# Designing a minibinder against a Clostridiaceae cytidylate kinase family protein

The target is a cytidylate kinase family protein from Clostridiaceae, possibly a single domain of it. The site lies toward its C-terminus and comprises a β-strand, the neighbouring loops and a helix with both hydrophobic and charged side chains.

Target sequence: MKITITGDLYSGKSCLSKSLCSHYGLKIFSAGKLLRKEAESLGMDITEFNKYMDDNNVDMIIDERTREIGRNEENFLFDARLAWYFIEDSINIYLKVNEDIAAERAIKDARGSSETYITKEGALFSIKKRSLVERERFIRLYDADIYNLHNYDIIFDTSFWSREEVLLKVIESIELYRKNYKDSFW

Starting minibinder, 92 residues: KIKIEYNSETGKIAKEVRENVNNPEKLKKLIEKYKDDPEMLAFVISIIFNYVPKSDKEFRKKLLDMLKELKEKNPGNLYVDFKFDKVLKESK

Modelled complex:
Amino acid sequence: MKITITGDLYSGKSCLSKSLCSHYGLKIFSAGKLLRKEAESLGMDITEFNKYMDDNNVDMIIDERTREIGRNEENFLFDARLAWYFIEDSINIYLKVNEDIAAERAIKDARGSSETYITKEGALFSIKKRSLVERERFIRLYDADIYNLHNYDIIFDTSFWSREEVLLKVIESIELYRKNYKDSFW
Amino acid sequence: KIKIEYNSETGKIAKEVRENVNNPEKLKKLIEKYKDDPEMLAFVISIIFNYVPKSDKEFRKKLLDMLKELKEKNPGNLYVDFKFDKVLKESK
């Protein structure tokens, strides 16, 4: 079983990823984990590697590592924006969330250690800006629109579901997808 | 490949059912609203079945019977078949 997962900012992706890995007994890959492993292979700590990445086109290194995982590994969940693009035989999941709910989650998730609070309007602006910058970057570099829902097999809007309900419905969707794939394989 | 989408409407339906488990008139209106969309109707019936009290055996049986009829009227619909099989197992 090969699963890729991405989604809107504050969609609950990290929680779902952990729960799916626990349910199916999957190992987890992520962009951060790949970056850390690449730094180790070059003999760098993460700080040195981050500067190295800024000065070099390291995206191609991570992309090729992602392709290698897709070819050579089994029983995994890959948590990255472009894992669906580089892995050919995965179940690709996109999590959506309503912008207002994402903003509310951003404010709640603020580590509140400063005396300044993020306003709802400020959170909305930040989310929209980050999403737009990310979208434009991936279109420029890969001709890939990560927000085009046609890229994905399972699309789930988490806005009005509990985390437990999202997990149950995504598991149901994976099982339906797998049943349909087997029935159409021959 | 099939595509499976739970859009914002599905989440709003689930929320409405949770808030109205003891209001048969609202639940009936939800069912009627989606009567012409077999996949959405199968979803609505399954959500109502999951949230209503298990002690309400008459209503749960009606929901299962409605889903069986929906399956019979829509042969080859994978989602309707899947939802019927799942609800049937849970009705034991």

All structures, and all verdicts on whether a change strengthens, weakens or preserves binding, come from computation rather than measurement.

In the starting model, the binder's short strand pairs with the target's through backbone hydrogen bonds from I4 and Y6. Binder helices 1 and 3 gather around target F160, W161 and E165, while helix 5 lies against target E172, L176 and N180. Each round alters the parent, meaning the best binder so far.

Round 1. I2Q is predicted to destabilize the complex severely, and the parent stays. In the binder's N-terminal loop, I2 rests against target L176, Y177 and N180; with glutamine there, the binder cannot be placed reliably. A polar amide is probably a poor partner for the leucine and aromatic ring of this patch.

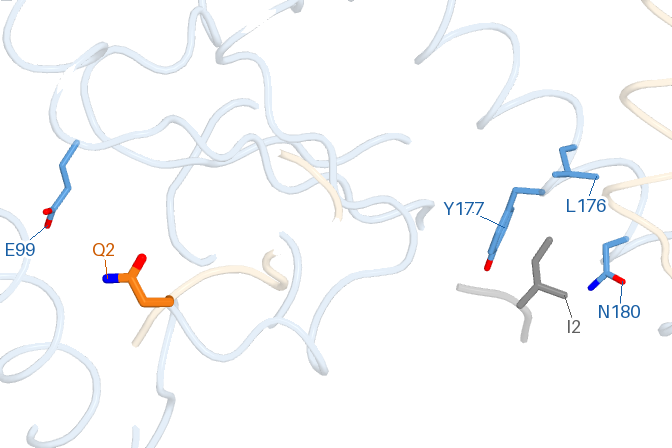
I2Q overlaid on the parent's pose near target L176, Y177 and N180, with the old side chain gray, the new one orange and target residues blue. The close-ups each come from a single predicted structure, whose polar contacts are dashed; the text counts only contacts that most of the models share.

Round 2. I4L/R18K/Y51F/D85E is predicted to bind far worse and is dropped. In the parent, strand residue I4 nestles against target I154, S173, L176 and Y177. Binder R18 and Y51 both engage target E165, while D85 only grazes target K179. The variant has no dependable binding mode. Although conservative, these changes alter side-chain branching and remove a guanidinium and a hydroxyl, any of which could matter.

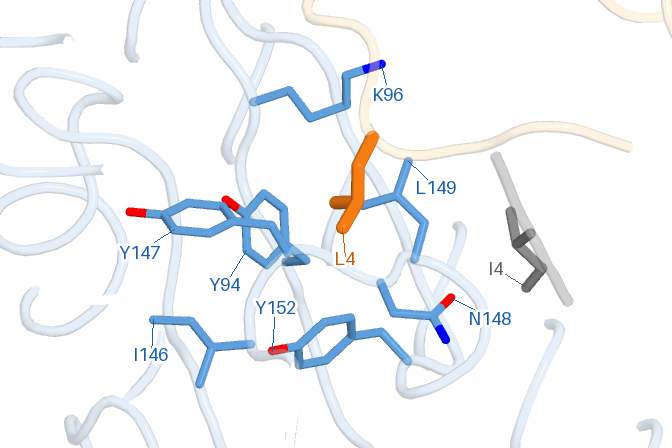
I4L overlaid on the parent's pose, with target residues including Y94, K96, L149 and Y152.

Round 3. With K1R/I2L/K3E/N50M, predicted affinity falls sharply, so the parent is retained. Binder K1 and N50 make only marginal contact beforehand, but I2 covers the patch at target L176, and K3 lies on target I155 and hydrogen-bonds to the L149 backbone. The variant's placement is uncertain. Reshaping position 2 or reversing the charge at position 3 may be responsible, though neither is tested alone.

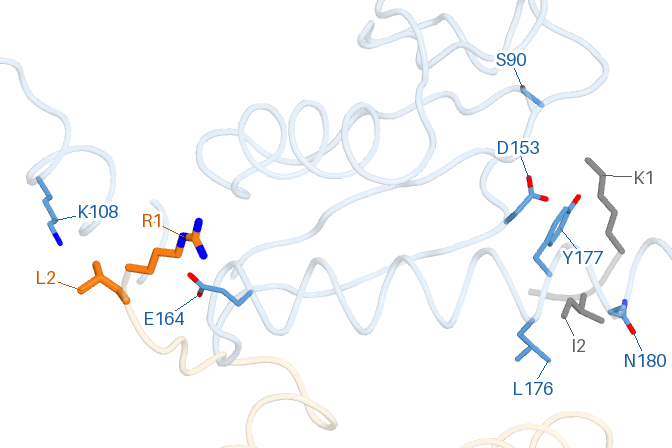
I2L and K1R on the parent's pose, with target residues including D153, L176, Y177 and N180.

Round 4. R18Y is predicted to impair binding greatly and is discarded. From helix 1, R18 forms a salt bridge with target E165 and a hydrogen bond to the backbone of target F160. Tyrosine lacks the positive charge and flexible reach, which plausibly explains why no well-defined complex emerges.

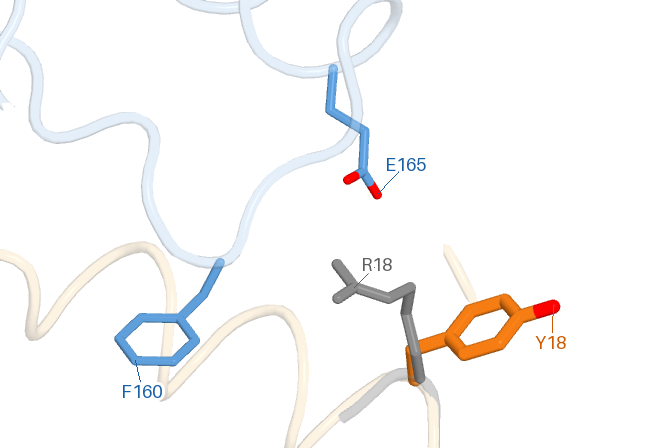
R18Y superimposed on the parent's pose beside target F160 and E165.

Round 5. K1Y is predicted to be very harmful, leaving the parent in place. The binder's terminal lysine only brushes target D153 and Y177. Tyrosine instead leans on target Y181, and binder I2 loses contact with target Y177. The ring may pull the N-terminus out of position, and losing a positive charge near D153 may add to the cost.

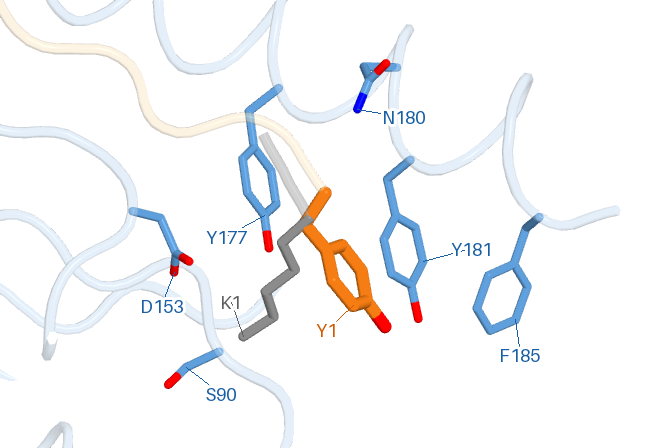
K1Y with target residues including D153, Y177, N180 and Y181.

Round 6. I2L/E5Y/K12A/R18W is predicted to destabilize the complex strongly and is not kept. In the parent, I2 meets the target helix, E5 lies on target I155, K12 on F160, and R18 pairs with E165. The variant's contacts cannot be read with confidence. An aromatic at position 18 echoes round 4 and could suffice, but the other changes may contribute.

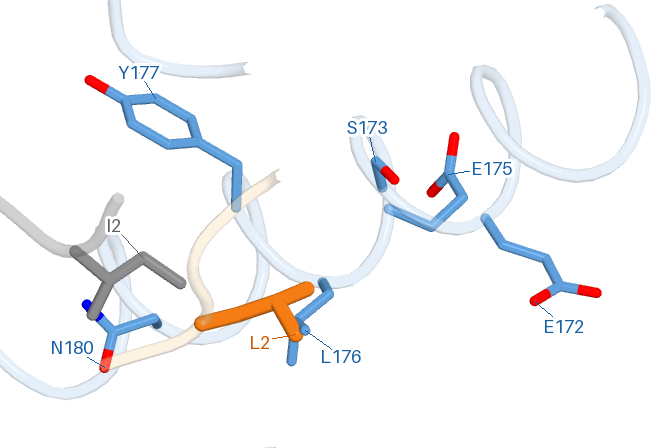
I2L laid over the parent's pose, with target residues including L176, Y177 and N180.

Round 7. Predicted affinity drops steeply for I2T/E5M/F43M/D85S, and the parent stands. Binder I2 and F43 make hydrophobic contacts with target L176 and W161 respectively, E5 touches target I155, and D85 sits at the rim. No reliable arrangement is found for the variant. A polar threonine at position 2 recalls round 1, although the loss of the ring beside W161 is also a candidate.

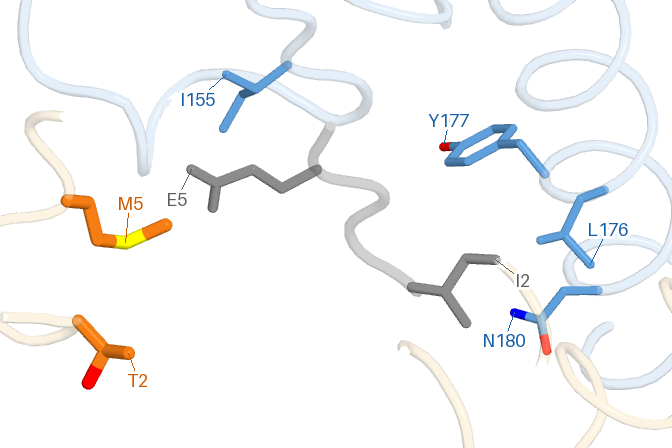
E5M and I2T on the parent's pose, with target I155, L176, Y177 and N180.

Round 8. E5M/Y6W/I47L/K86L is predicted to be harmless but no real gain, so it is not adopted. Binder W6 preserves the strand pairing and hydrogen-bonds to target S173, but gives up tyrosine's contact with W161. M5 stays on target I155 and adds backbone hydrogen bonds to S184 and W186. L47 still meets target W161, and L86 still touches target E172, without the salt bridge. Binder I2 also slips off target L176 and Y177. Gains and losses may cancel.

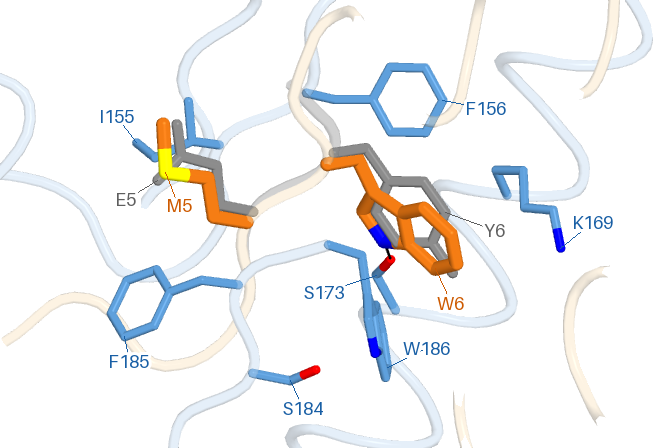
Y6W and E5M with target residues including I155, F156, S173, S184 and W186.

Round 9. K12P/F82K/K83P/K86P is predicted to bind much worse and is set aside. In the parent, K12 contacts target F160, F82 covers E172 and L176, and K83 and K86 form salt bridges with E172. The variant finds no convincing position. Prolines probably disrupt binder helices 1 and 5 as well as removing those bridges, while lysine brings charge to a hydrophobic contact.

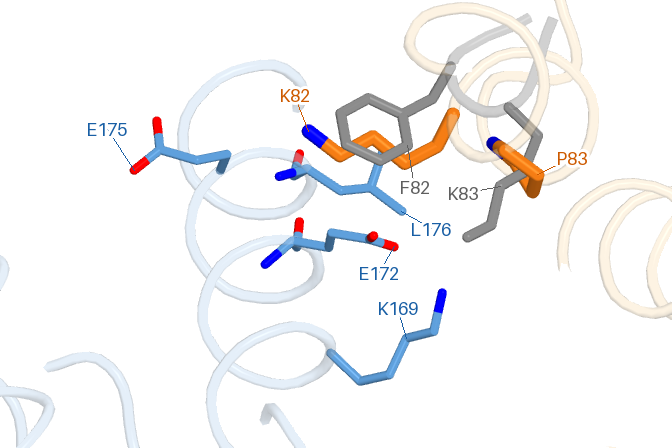
F82K and K83P overlaid on the parent's pose, with target K169, E172, E175 and L176.

Round 10. F82R alone is predicted to impair binding severely, so phenylalanine stays. Its ring extends from helix 5 onto target L176 and E172, whereas the arginine variant has no trustworthy placement. Despite the nearby target glutamates, this position appears to need nonpolar packing more than a complementary charge.

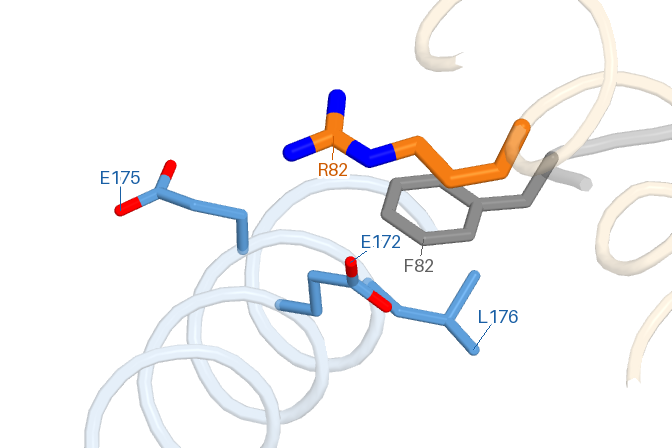
F82R with target E172, E175 and L176.

Round 11. K3R/S8E/F49W/D56N is predicted to improve binding and becomes the parent. R3 loses lysine's hydrogen bond to target L149 but lies against D153 as well as I155. In helix 1, S8 hardly reaches target D157 and F160; E8 contacts both and hydrogen-bonds to target N98, despite the like charge of D157. Binder positions 49 and 56 have no lasting target contact before or after. The new contacts at 3 and 8 are plausible causes, but no change is isolated.

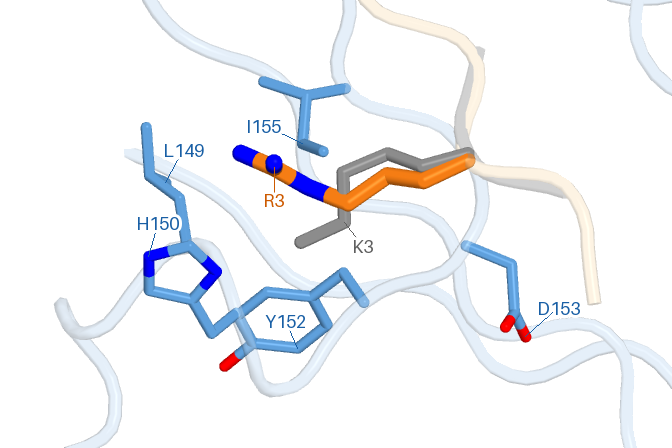
K3R with target L149, H150, Y152, D153 and I155.

Round 12. E16F leaves predicted affinity about level and is not carried forward. Neither side chain at this helix 1 position makes sustained contact with the target, which probably explains the indifference to such different chemistry.

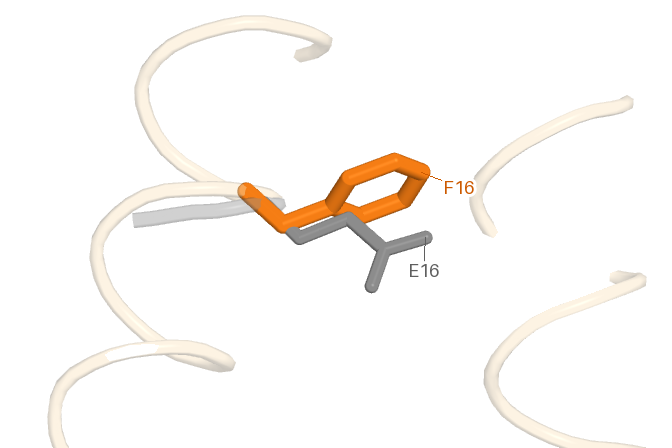
E16F, with no target residue close enough to draw.

Round 13. T10H is predicted to be helpful and joins the parent. Both threonine and histidine at this helix 1 position merely skim target W161, so the contacts do not explain the gain.

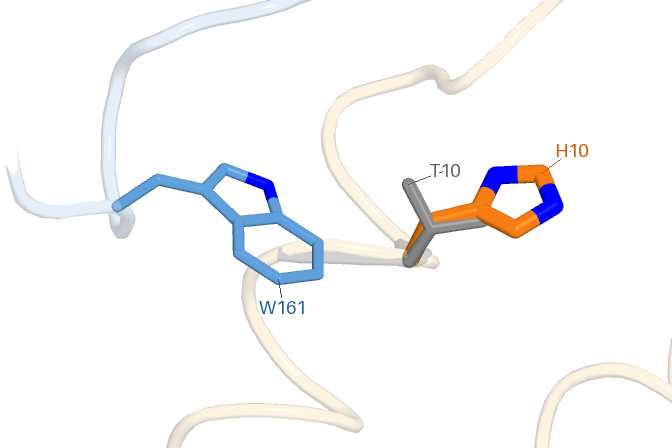
T10H beside target W161.

Round 14. With E8S, predicted affinity falls a long way, and glutamate is retained. Binder E8 hydrogen-bonds to target N98 and rests on F160; restoring serine leaves the complex poorly defined. Serine is probably too short to replace those contacts. The starting design does dock with serine here, however, so the size of the loss may depend on the other changes acquired since.

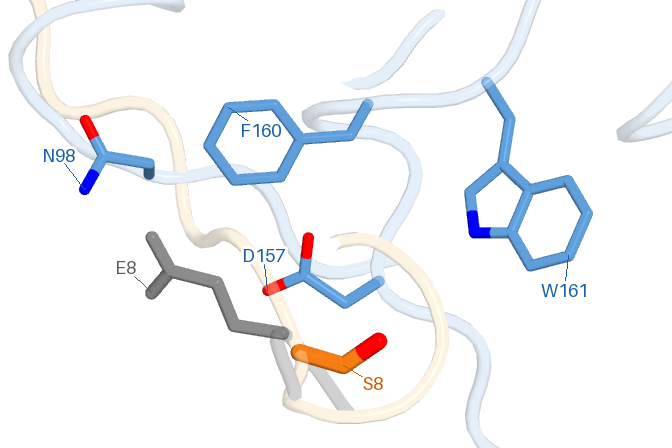
E8S on the parent's pose, with target N98, D157, F160 and W161.

Round 15. I2M/N50W is predicted to stabilize the complex and is kept. Binder M2 remains against target L176 and N180, though it leaves Y177. In helix 3, where N50 scarcely reaches target K169, W50 spreads across E165, L168 and K169. The indole probably adds useful packing on the leucine and the aliphatic stems of the charged residues, but its effect cannot be separated from that of I2M.

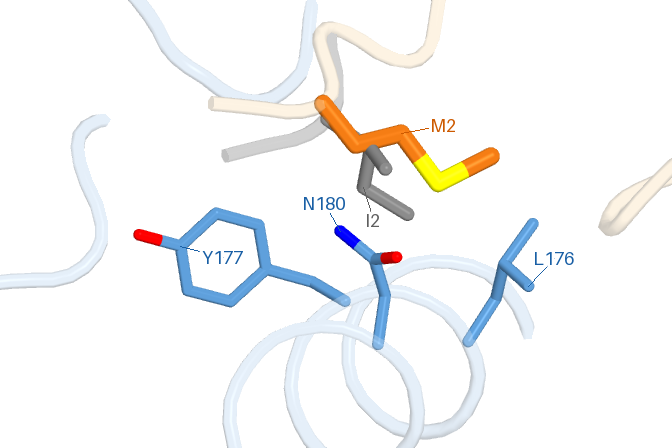
I2M with target L176, Y177 and N180.

The best design is the product of round 15. It carries I2M/K3R/S8E/T10H/F49W/N50W/D56N, has a confidently modelled interface, and is predicted to bind far better than the start.

Final sequence: KMRIEYNEEHGKIAKEVRENVNNPEKLKKLIEKYKDDPEMLAFVISIIWWYVPKSNKEFRKKLLDMLKELKEKNPGNLYVDFKFDKVLKESK

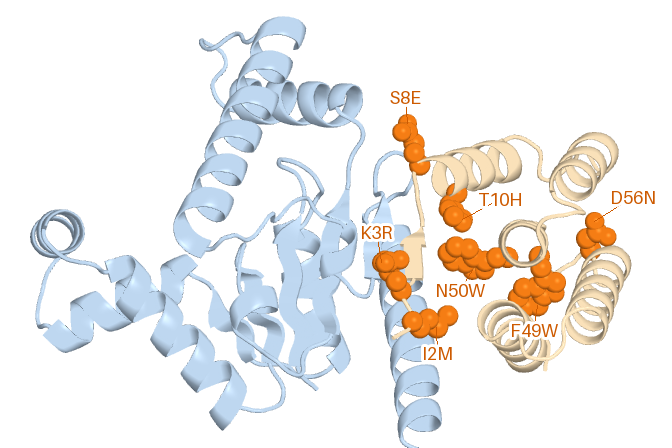
The final complex, with the target pale blue, the binder pale orange and side chains that differ from the start as orange spheres.

The predictions favor a binder that pairs with the target strand through I4 and Y6 and covers the hydrophobic surfaces on either side. That means nonpolar side chains against target L176, with isoleucine or methionine at binder position 2 and phenylalanine at 82, and binder A14, F43 and I47 around target W161. Among polar contacts, they favor arginine at 18 for target E165 and the F160 backbone, accompanied by the hydroxyl of binder Y51, and glutamate at 8 for target N98. Histidine at 10 is predicted to help for unclear reasons, while arginine at 3 and tryptophan at 50 are supported only in combination with other changes.

The predictions disfavor a polar residue at binder position 2, a positive charge at 82, an aromatic at 18, tyrosine at 1 and a return to serine at 8. Prolines in the contacting helices are probably best avoided too.